Side-chain edits in a minibinder against a Toprim domain-containing protein

The site poses a problem of mixed chemistry: its few nonpolar side chains lie among acidic and basic ones, so a binder must cover hydrophobic surface while accommodating charges of both signs. The target is a Toprim domain-containing protein from Candidatus Verstraetearchaeota, possibly a single domain of it, and the binder has 72 residues. All structures here are computer models, and every effect on binding is predicted from their interfaces, not measured.

Target sequence: MKSYRYYLEMVNEIRSIIEEMNYNLSMVIVEGRNDEKVLRDFGLKIPVYRFRETGLPNFIFIEEITKKFKGKHITILLDFDEKGIEMANYLSRELESKGVKIDYHFRNTLGKLMIKEGIRHIEEISAIKRKAEI

Starting design: MSEAERRLEEVRERMRTRKARFAENLDKVVERAKRGEASLEAFDEIMEEGQQISEKDAADEAEMAELEALLQ

Backbone model:
């Protein structure tokens, strides 16, 4: 049985990952506002771009990101379901070809914690925090 | 149905099949994790599978574009 101490340590680990992202990345791509809200609640302070809520065609979104972040390090935190992984790989491929530096470390580290808890959506990370509360 | 149309449908079908199989494999990884059987190796394998699918999708999209040009 997992304890509140287990979940408290996981919350602290996620906050540590987010703080390292604040120091090492220029921006994070998420799907929507609920994902951003959860990450902000865990301490994210750098700019966020919401992929699905722009309404832009993919190529325009890629051009906009490239213009602002060419040569910069960013990560992609879309959901860890089939569609989210597919889109993250697509965006990574397109943005890297245009000179944006894509981080895989923070994405994979967070993904391992999420899968370990059986969750796949970024906004579900809030459930870990609730389990660390009495 | 022309040869180009037949081949276009074949490319679309294999893309759909790869996507469906990946979704099933991912569901199995998540369900094992929910039962306390999580493994970092299983996560790495599913992320590698997703990357390989992305590469195959890019190639298939290029083939579809070529076939669509033939049908104009």
């Amino acid at each position: 049985m997992k304890s509140y101490r287990y979940y408290l340590e996981m919350v602290n680990e996620i906050r540590s990952i987010i703080e390292e992202m604040n120091y090492n990345l220029s921006m994070v791509i998420v799907e929507g506002r609920n994902d951003e809200k959860v990450l902000r609640d865990f301490g994210l302070k750098i700019p966020v771009y919401r992929f699905r809520e722009t309404g832009l065609p993919n190529f325009i979104f890629i051009e906009e990101i490239t213009k602002k972040f060419k040569g910069k390090h960013i990560t992609i935190l879309l959901d860890f379901d089939e569609k989210g992984i597919e889109m993250a790989n697509y965006l990574s491929r397109e943005l890297e070809s245009k000179g944006v530096k894509i981080d895989y470390h923070f994405r994979n580290t967070l993904g391992k914690l999420m899968i370990k808890e059986g969750i796949r959506h970024i906004e579900e990370i809030s459930a870990i925090k609730r389990k660390a509360e009495i | 149905m022309s040869e180009a149309e037949r081949r276009l449908e074949e490319v679309r079908e294999r893309m759909r099949t790869r996507k469906a199989r990946f979704a099933e494999n991912l569901d199995k990884v998540v369900e094992r994790a929910k039962r306390g059987e999580a493994s970092l190796e299983a996560f790495d394998e599913i992320m590698e599978e997703g990357q390989q699918i992305s590469e195959k999708d890019a190639a298939d999209e290029a083939e579809m574009a070529e076939l669509e040009a033939l049908l104009q």

Two binder helices face the site. Helix 1 runs past target D81, E82, I85 and I115 to the target loop bearing G118 and R120. Helix 2 meets target K112, F80, N89 and R93. Each trial edits the working design, meaning the best so far, and is compared with it.

Trial 1. L26F and A33P, both in helix 1, together underperform the starting design by a wide margin in silico. Binder L26 had rested against target D81 and I85, and binder A33 against target I115, but the variant cannot be placed reliably. Extra bulk at 26 or a helix-breaking proline at 33 could each be responsible.

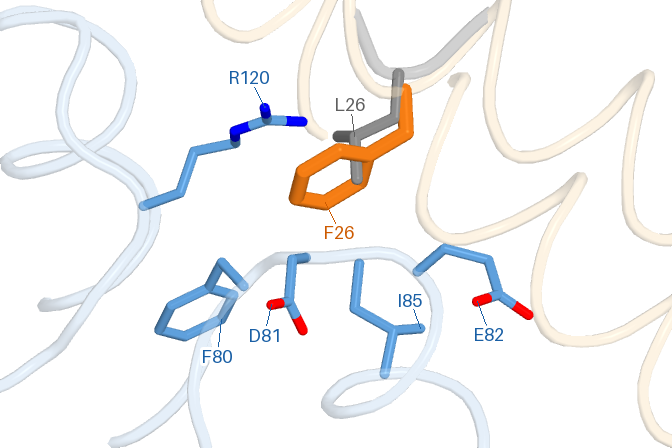
L26F laid onto the earlier design's pose near target F80, D81, E82, I85 and R120, with the old side chain gray, the new one orange and target residues blue. Only one of the repeated predictions is pictured each time, with dashes for its possible hydrogen bonds; only those that persist from model to model count as bonds in the text.

Trial 2. With K19L in helix 1 and Q51D in helix 2, the design greatly underperforms in silico. Leucine cannot make the salt bridge that binder K19 formed with target E86, and it puts a nonpolar group beside target E82. Binder Q51 only grazed target N89. Both edits make the binder more negative, which may not suit this acidic stretch, but no dependable pose emerges to test that idea.

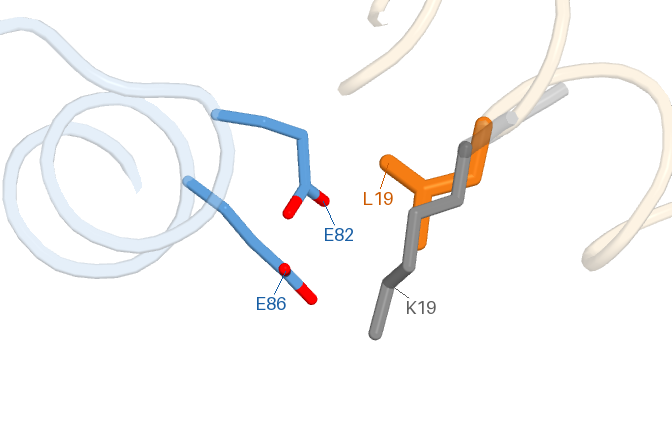
K19L laid onto the earlier design's pose, with target E82 and E86.

Trial 3. M15E in helix 1 and Q51H in helix 2 leave performance in silico about level, and neither is kept. Binder position 15 has no lasting contact in either form, and histidine at 51 brushes target N89 as lightly as glutamine did. These peripheral positions seem to tolerate the exchange, although binder K19 stops packing against target E82.

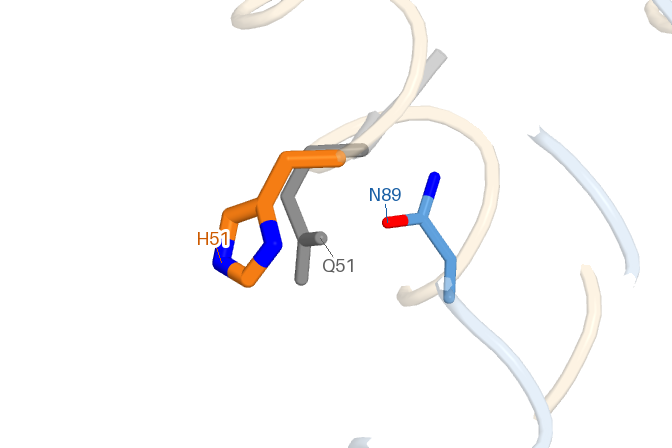
Q51H, shown with target N89.

Trial 4. D57N, in helix 2, outperforms the working design in silico and is carried forward. Binder D57 had held a negative charge close to target E86. Asparagine is similar in size but neutral, and its amide can donate a hydrogen bond; one now forms with E86. Trading repulsion for a polar bond probably explains the gain, even though binder E61 now lies near the same glutamate.

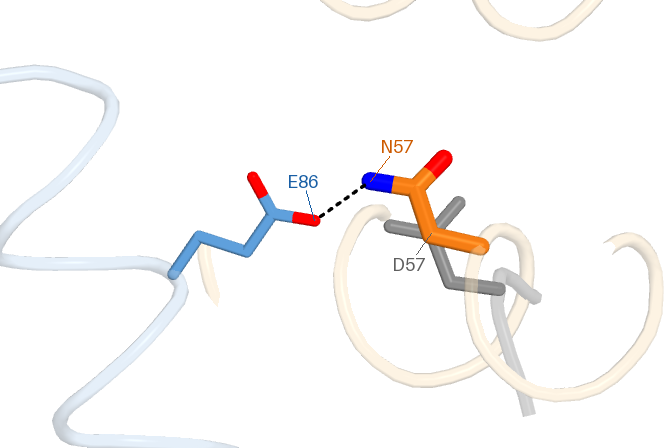
D57N, shown with target E86.

Trial 5. Pairing F22G in helix 1 with E55Y in helix 2 gives a design that underperforms heavily in silico. Binder F22 had covered target E82 and I85, whereas binder E55 scarcely reached target R93. Glycine removes that cover and tends to loosen helices, making it a plausible cause. However, the variant's placement is uncertain, and the tyrosine may contribute.

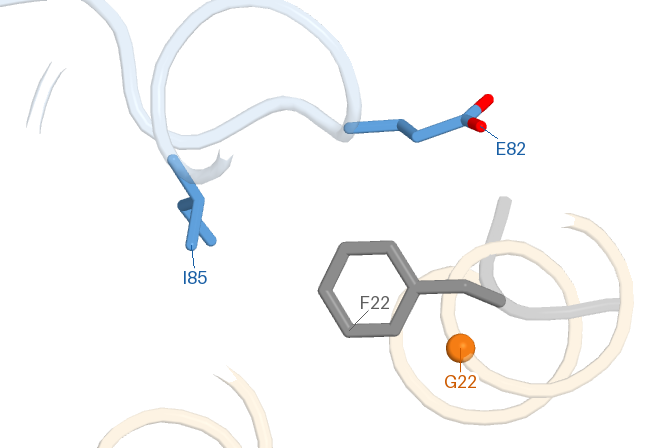
F22G, shown with target E82 and I85.

Trial 6. L26H in helix 1 and F43E in helix 2 produce a variant that far underperforms in silico. Binder L26 had lain on target D81 and I85, and the ring of binder F43 across target N108, G111, K112 and I115. No trustworthy arrangement is found after the edits. Making two hydrophobic contact residues polar probably costs packing, though their shares cannot be separated.

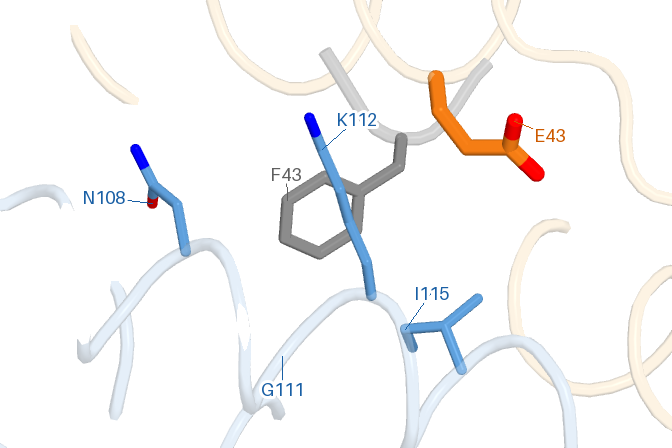
F43E laid onto the earlier design's pose, with target N108, G111, K112 and I115.

Trial 7. The helix 2 edit L40D outperforms in silico and joins the working design. Aspartate lies against target K112, as leucine did, and binder F43 additionally reaches target F80. An acid may suit the lysine's surroundings better than leucine does, but no salt bridge appears between them, so the electrostatic explanation is tentative.

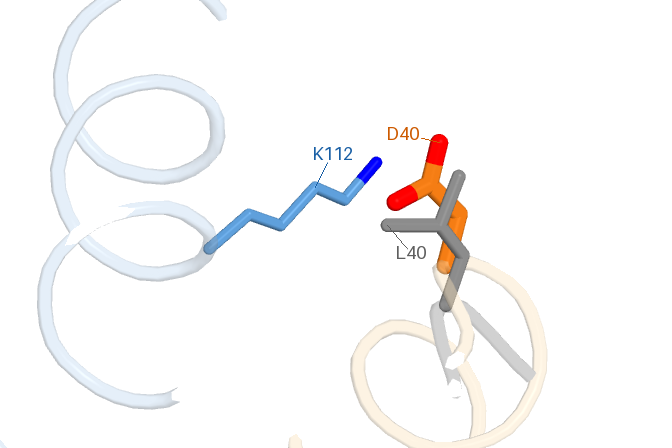
L40D, shown with target K112.

Trial 8. A33Y in helix 1, combined with D40W in helix 2, underperforms severely in silico. Binder Y33 retains alanine's contact with target I115 and extends to target K116, but the binder's loop residue A38 loses K116. Binder W40 only skims target K112, where aspartate had packed. The large rings may crowd this end of the interface, and the lost negative charge may also matter.

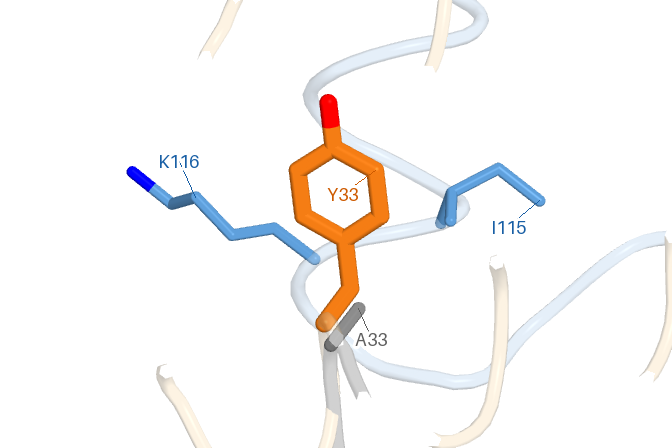
A33Y, shown with target I115 and K116.

Trial 9. The design carrying M47F and A58L, both in helix 2, underperforms by a large margin in silico. Binder M47 had fitted against target F80 and I85, while binder A58 hardly met target R93. A rigid ring may not fit where flexible methionine does, but without a credible model of the complex neither edit can be singled out.

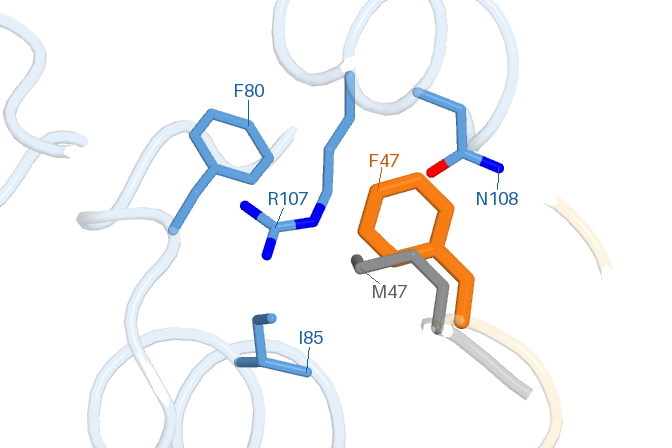
M47F, shown with target F80, I85, R107 and N108.

Trial 10. V30Y in helix 1 and E49L in helix 2 jointly outperform the working design in silico, and both are kept. Binder V30 had touched target G118 and R120; tyrosine adds target I115 and I119, spanning the helix end and its adjoining loop. Binder position 49 stays clear of the target. Elsewhere, binder L26 gains target E82, binder A38 shifts from target K116 to I115, and binder E61 leaves the vicinity of target E86. The ring's wider coverage is an attractive explanation, but an indirect benefit from leucine remains possible.

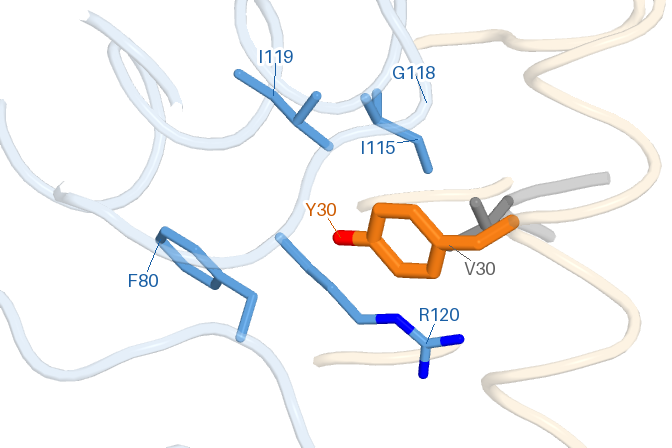
V30Y, shown with target F80, I115, G118, I119 and R120.

Trial 11. Made alone, L26F in helix 1 greatly underperforms in silico. Phenylalanine keeps target I85 and reaches target F80, but gives up leucine's contacts with target D81 and E82. Binder N57 also loses its hydrogen bond to target E86, and a salt bridge from binder K19 to E86 does not compensate. The larger ring appears to shift the interface, suggesting that this edit could have sufficed for the loss in trial 1.

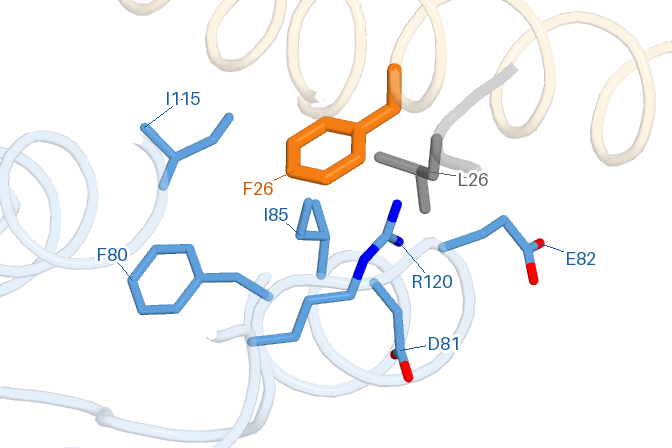
L26F, shown with target F80, D81, E82, I85, I115 and R120.

Trial 12. L26P in helix 1 and A38G in the binder's loop strongly underperform in silico. Neither new residue holds a contact, so position 26 loses target D81, E82 and I85, and position 38 loses target I115. Binder Y30 gains a hydrogen bond to the backbone of target F80 but leaves target I119. Proline probably distorts the helix as well as removing packing, though glycine may add to the damage.

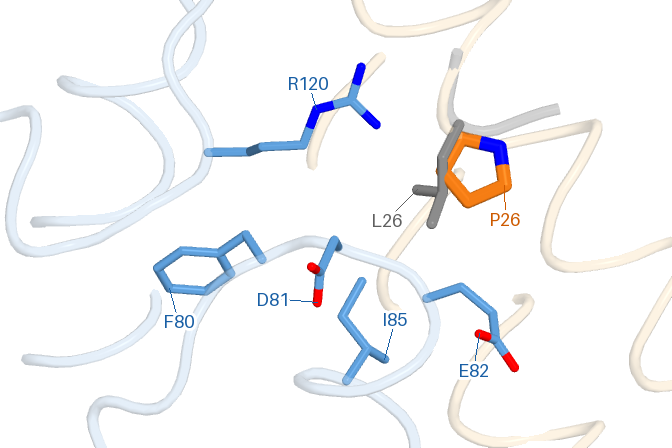
L26P, shown with target F80, D81, E82, I85 and R120.

Trial 13. Y30A, in helix 1, underperforms the working design in silico. Alanine retains only target I115, leaving tyrosine's contacts with target G118, I119 and R120 unmade. A new salt bridge between binder D40 and target K116 does not offset the loss. Because binder L49 is still present, this trial supports a contribution from the tyrosine side chain itself.

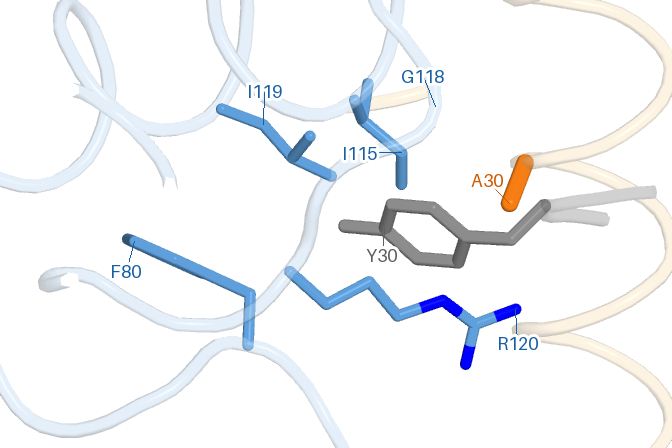
Y30A, shown with target F80, I115, G118, I119 and R120.

Trial 14. When Y30F in helix 1 accompanies G50Y in helix 2, the variant far underperforms in silico. Binder F30 touches the same target residues as tyrosine did. Binder G50 had made a backbone hydrogen bond to target N89; Y50 instead presses against target I85, E86 and N89, while binder A38 and D40 lose target I115 and K112, respectively. Bulk at 50 may wedge the surfaces apart, although the missing hydroxyl at 30 cannot be excluded as a cause.

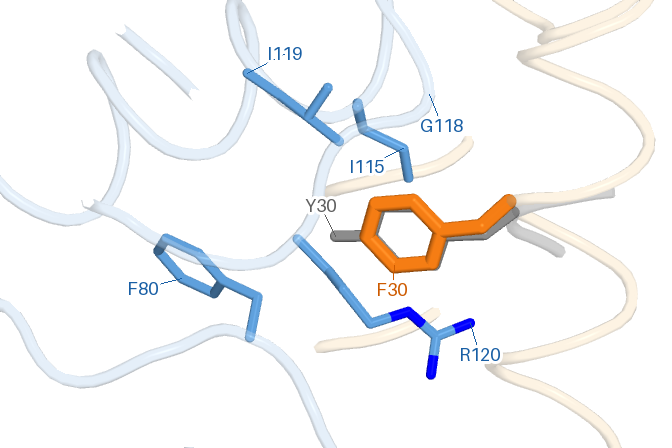
Y30F, shown with target F80, I115, G118, I119 and R120.

Trial 15. D44G, in helix 2, roughly matches the working design in silico and is not adopted. Glycine abolishes the salt bridge from binder D44 to target K112, and binder D40 also loses touch with that lysine. The ion pair seems to contribute little, perhaps because water competes for both charges.

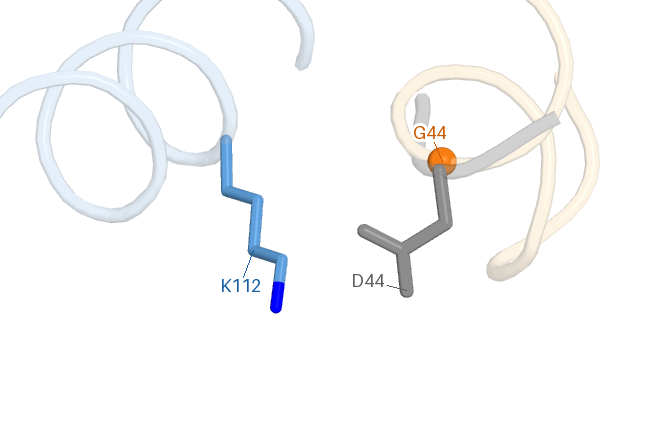
D44G, shown with target K112.

Trial 16. The variant with I53H in helix 2 underperforms in silico. Binder I53 had no persistent contact, whereas histidine settles against target E86, and binder S54 gains a hydrogen bond to target N89. Further away, binder Y30 loses target G118 and I119, and binder A38 loses target I115. The local additions may come at the expense of a better fit at the target loop.

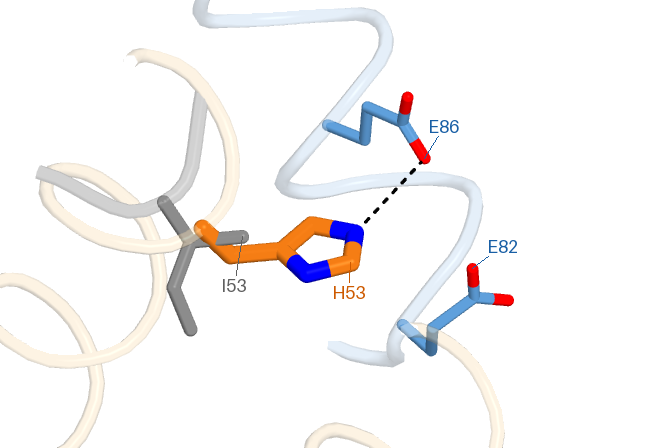
I53H, shown with target E82 and E86.

Trial 17. F43I, in helix 2, underperforms by a wide margin in silico. Isoleucine keeps target K112 and I115 and picks up target K116, but lacks the ring's contacts with target F80, N108 and G111. Binder L26 and A33 also lose target I85 and I115, respectively. Hydrophobicity alone appears insufficient: a flat ring can probably lie over the target's glycine in a way that a branched side chain cannot.

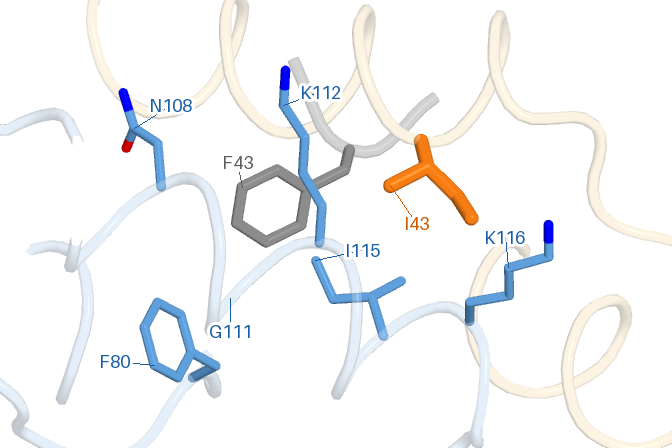
F43I, shown with target F80, N108, G111, K112, I115 and K116.

The best design is that of trial 10, carrying V30Y, L40D, E49L and D57N. It far outperforms the starting design in silico, and its interface is predicted with confidence.

Final design: MSEAERRLEEVRERMRTRKARFAENLDKVYERAKRGEASDEAFDEIMELGQQISEKNAADEAEMAELEALLQ

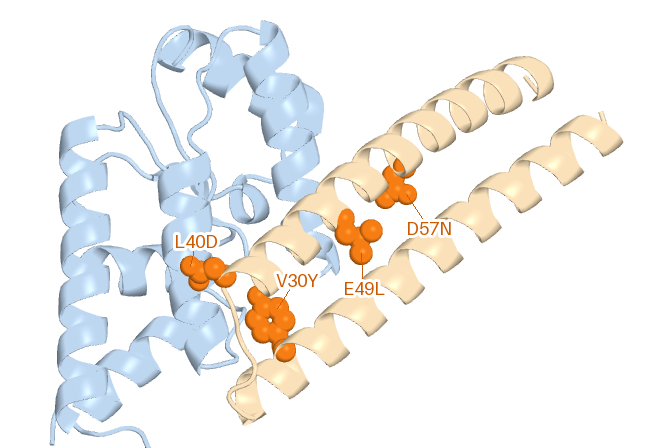
The whole final complex, with the target pale blue, the binder pale orange and side chains that differ from the start as orange spheres.

The predictions favor a closely fitted hydrophobic center. Binder position 26 suits leucine, against target D81, E82 and I85, and position 43 suits phenylalanine, across target F80, N108, G111, K112 and I115. Position 30 favors tyrosine, which reaches from target I115 over the G118–R120 loop. Binder F22 and M47 complete the cover of target I85, though their importance rests only on paired edits.

Around this center, the models prefer a neutral hydrogen-bond donor at binder position 57, facing target E86, and aspartate over leucine at 40, beside target K112. The salt bridge from binder D44 appears dispensable. The predictions argue against an acid at 57, phenylalanine at 26, isoleucine at 43, alanine at 30 and histidine at 53. Less certainly, they discourage proline in helix 1 and large rings at binder positions 33, 40 and 50. Added contacts seem to help only when the existing packing survives.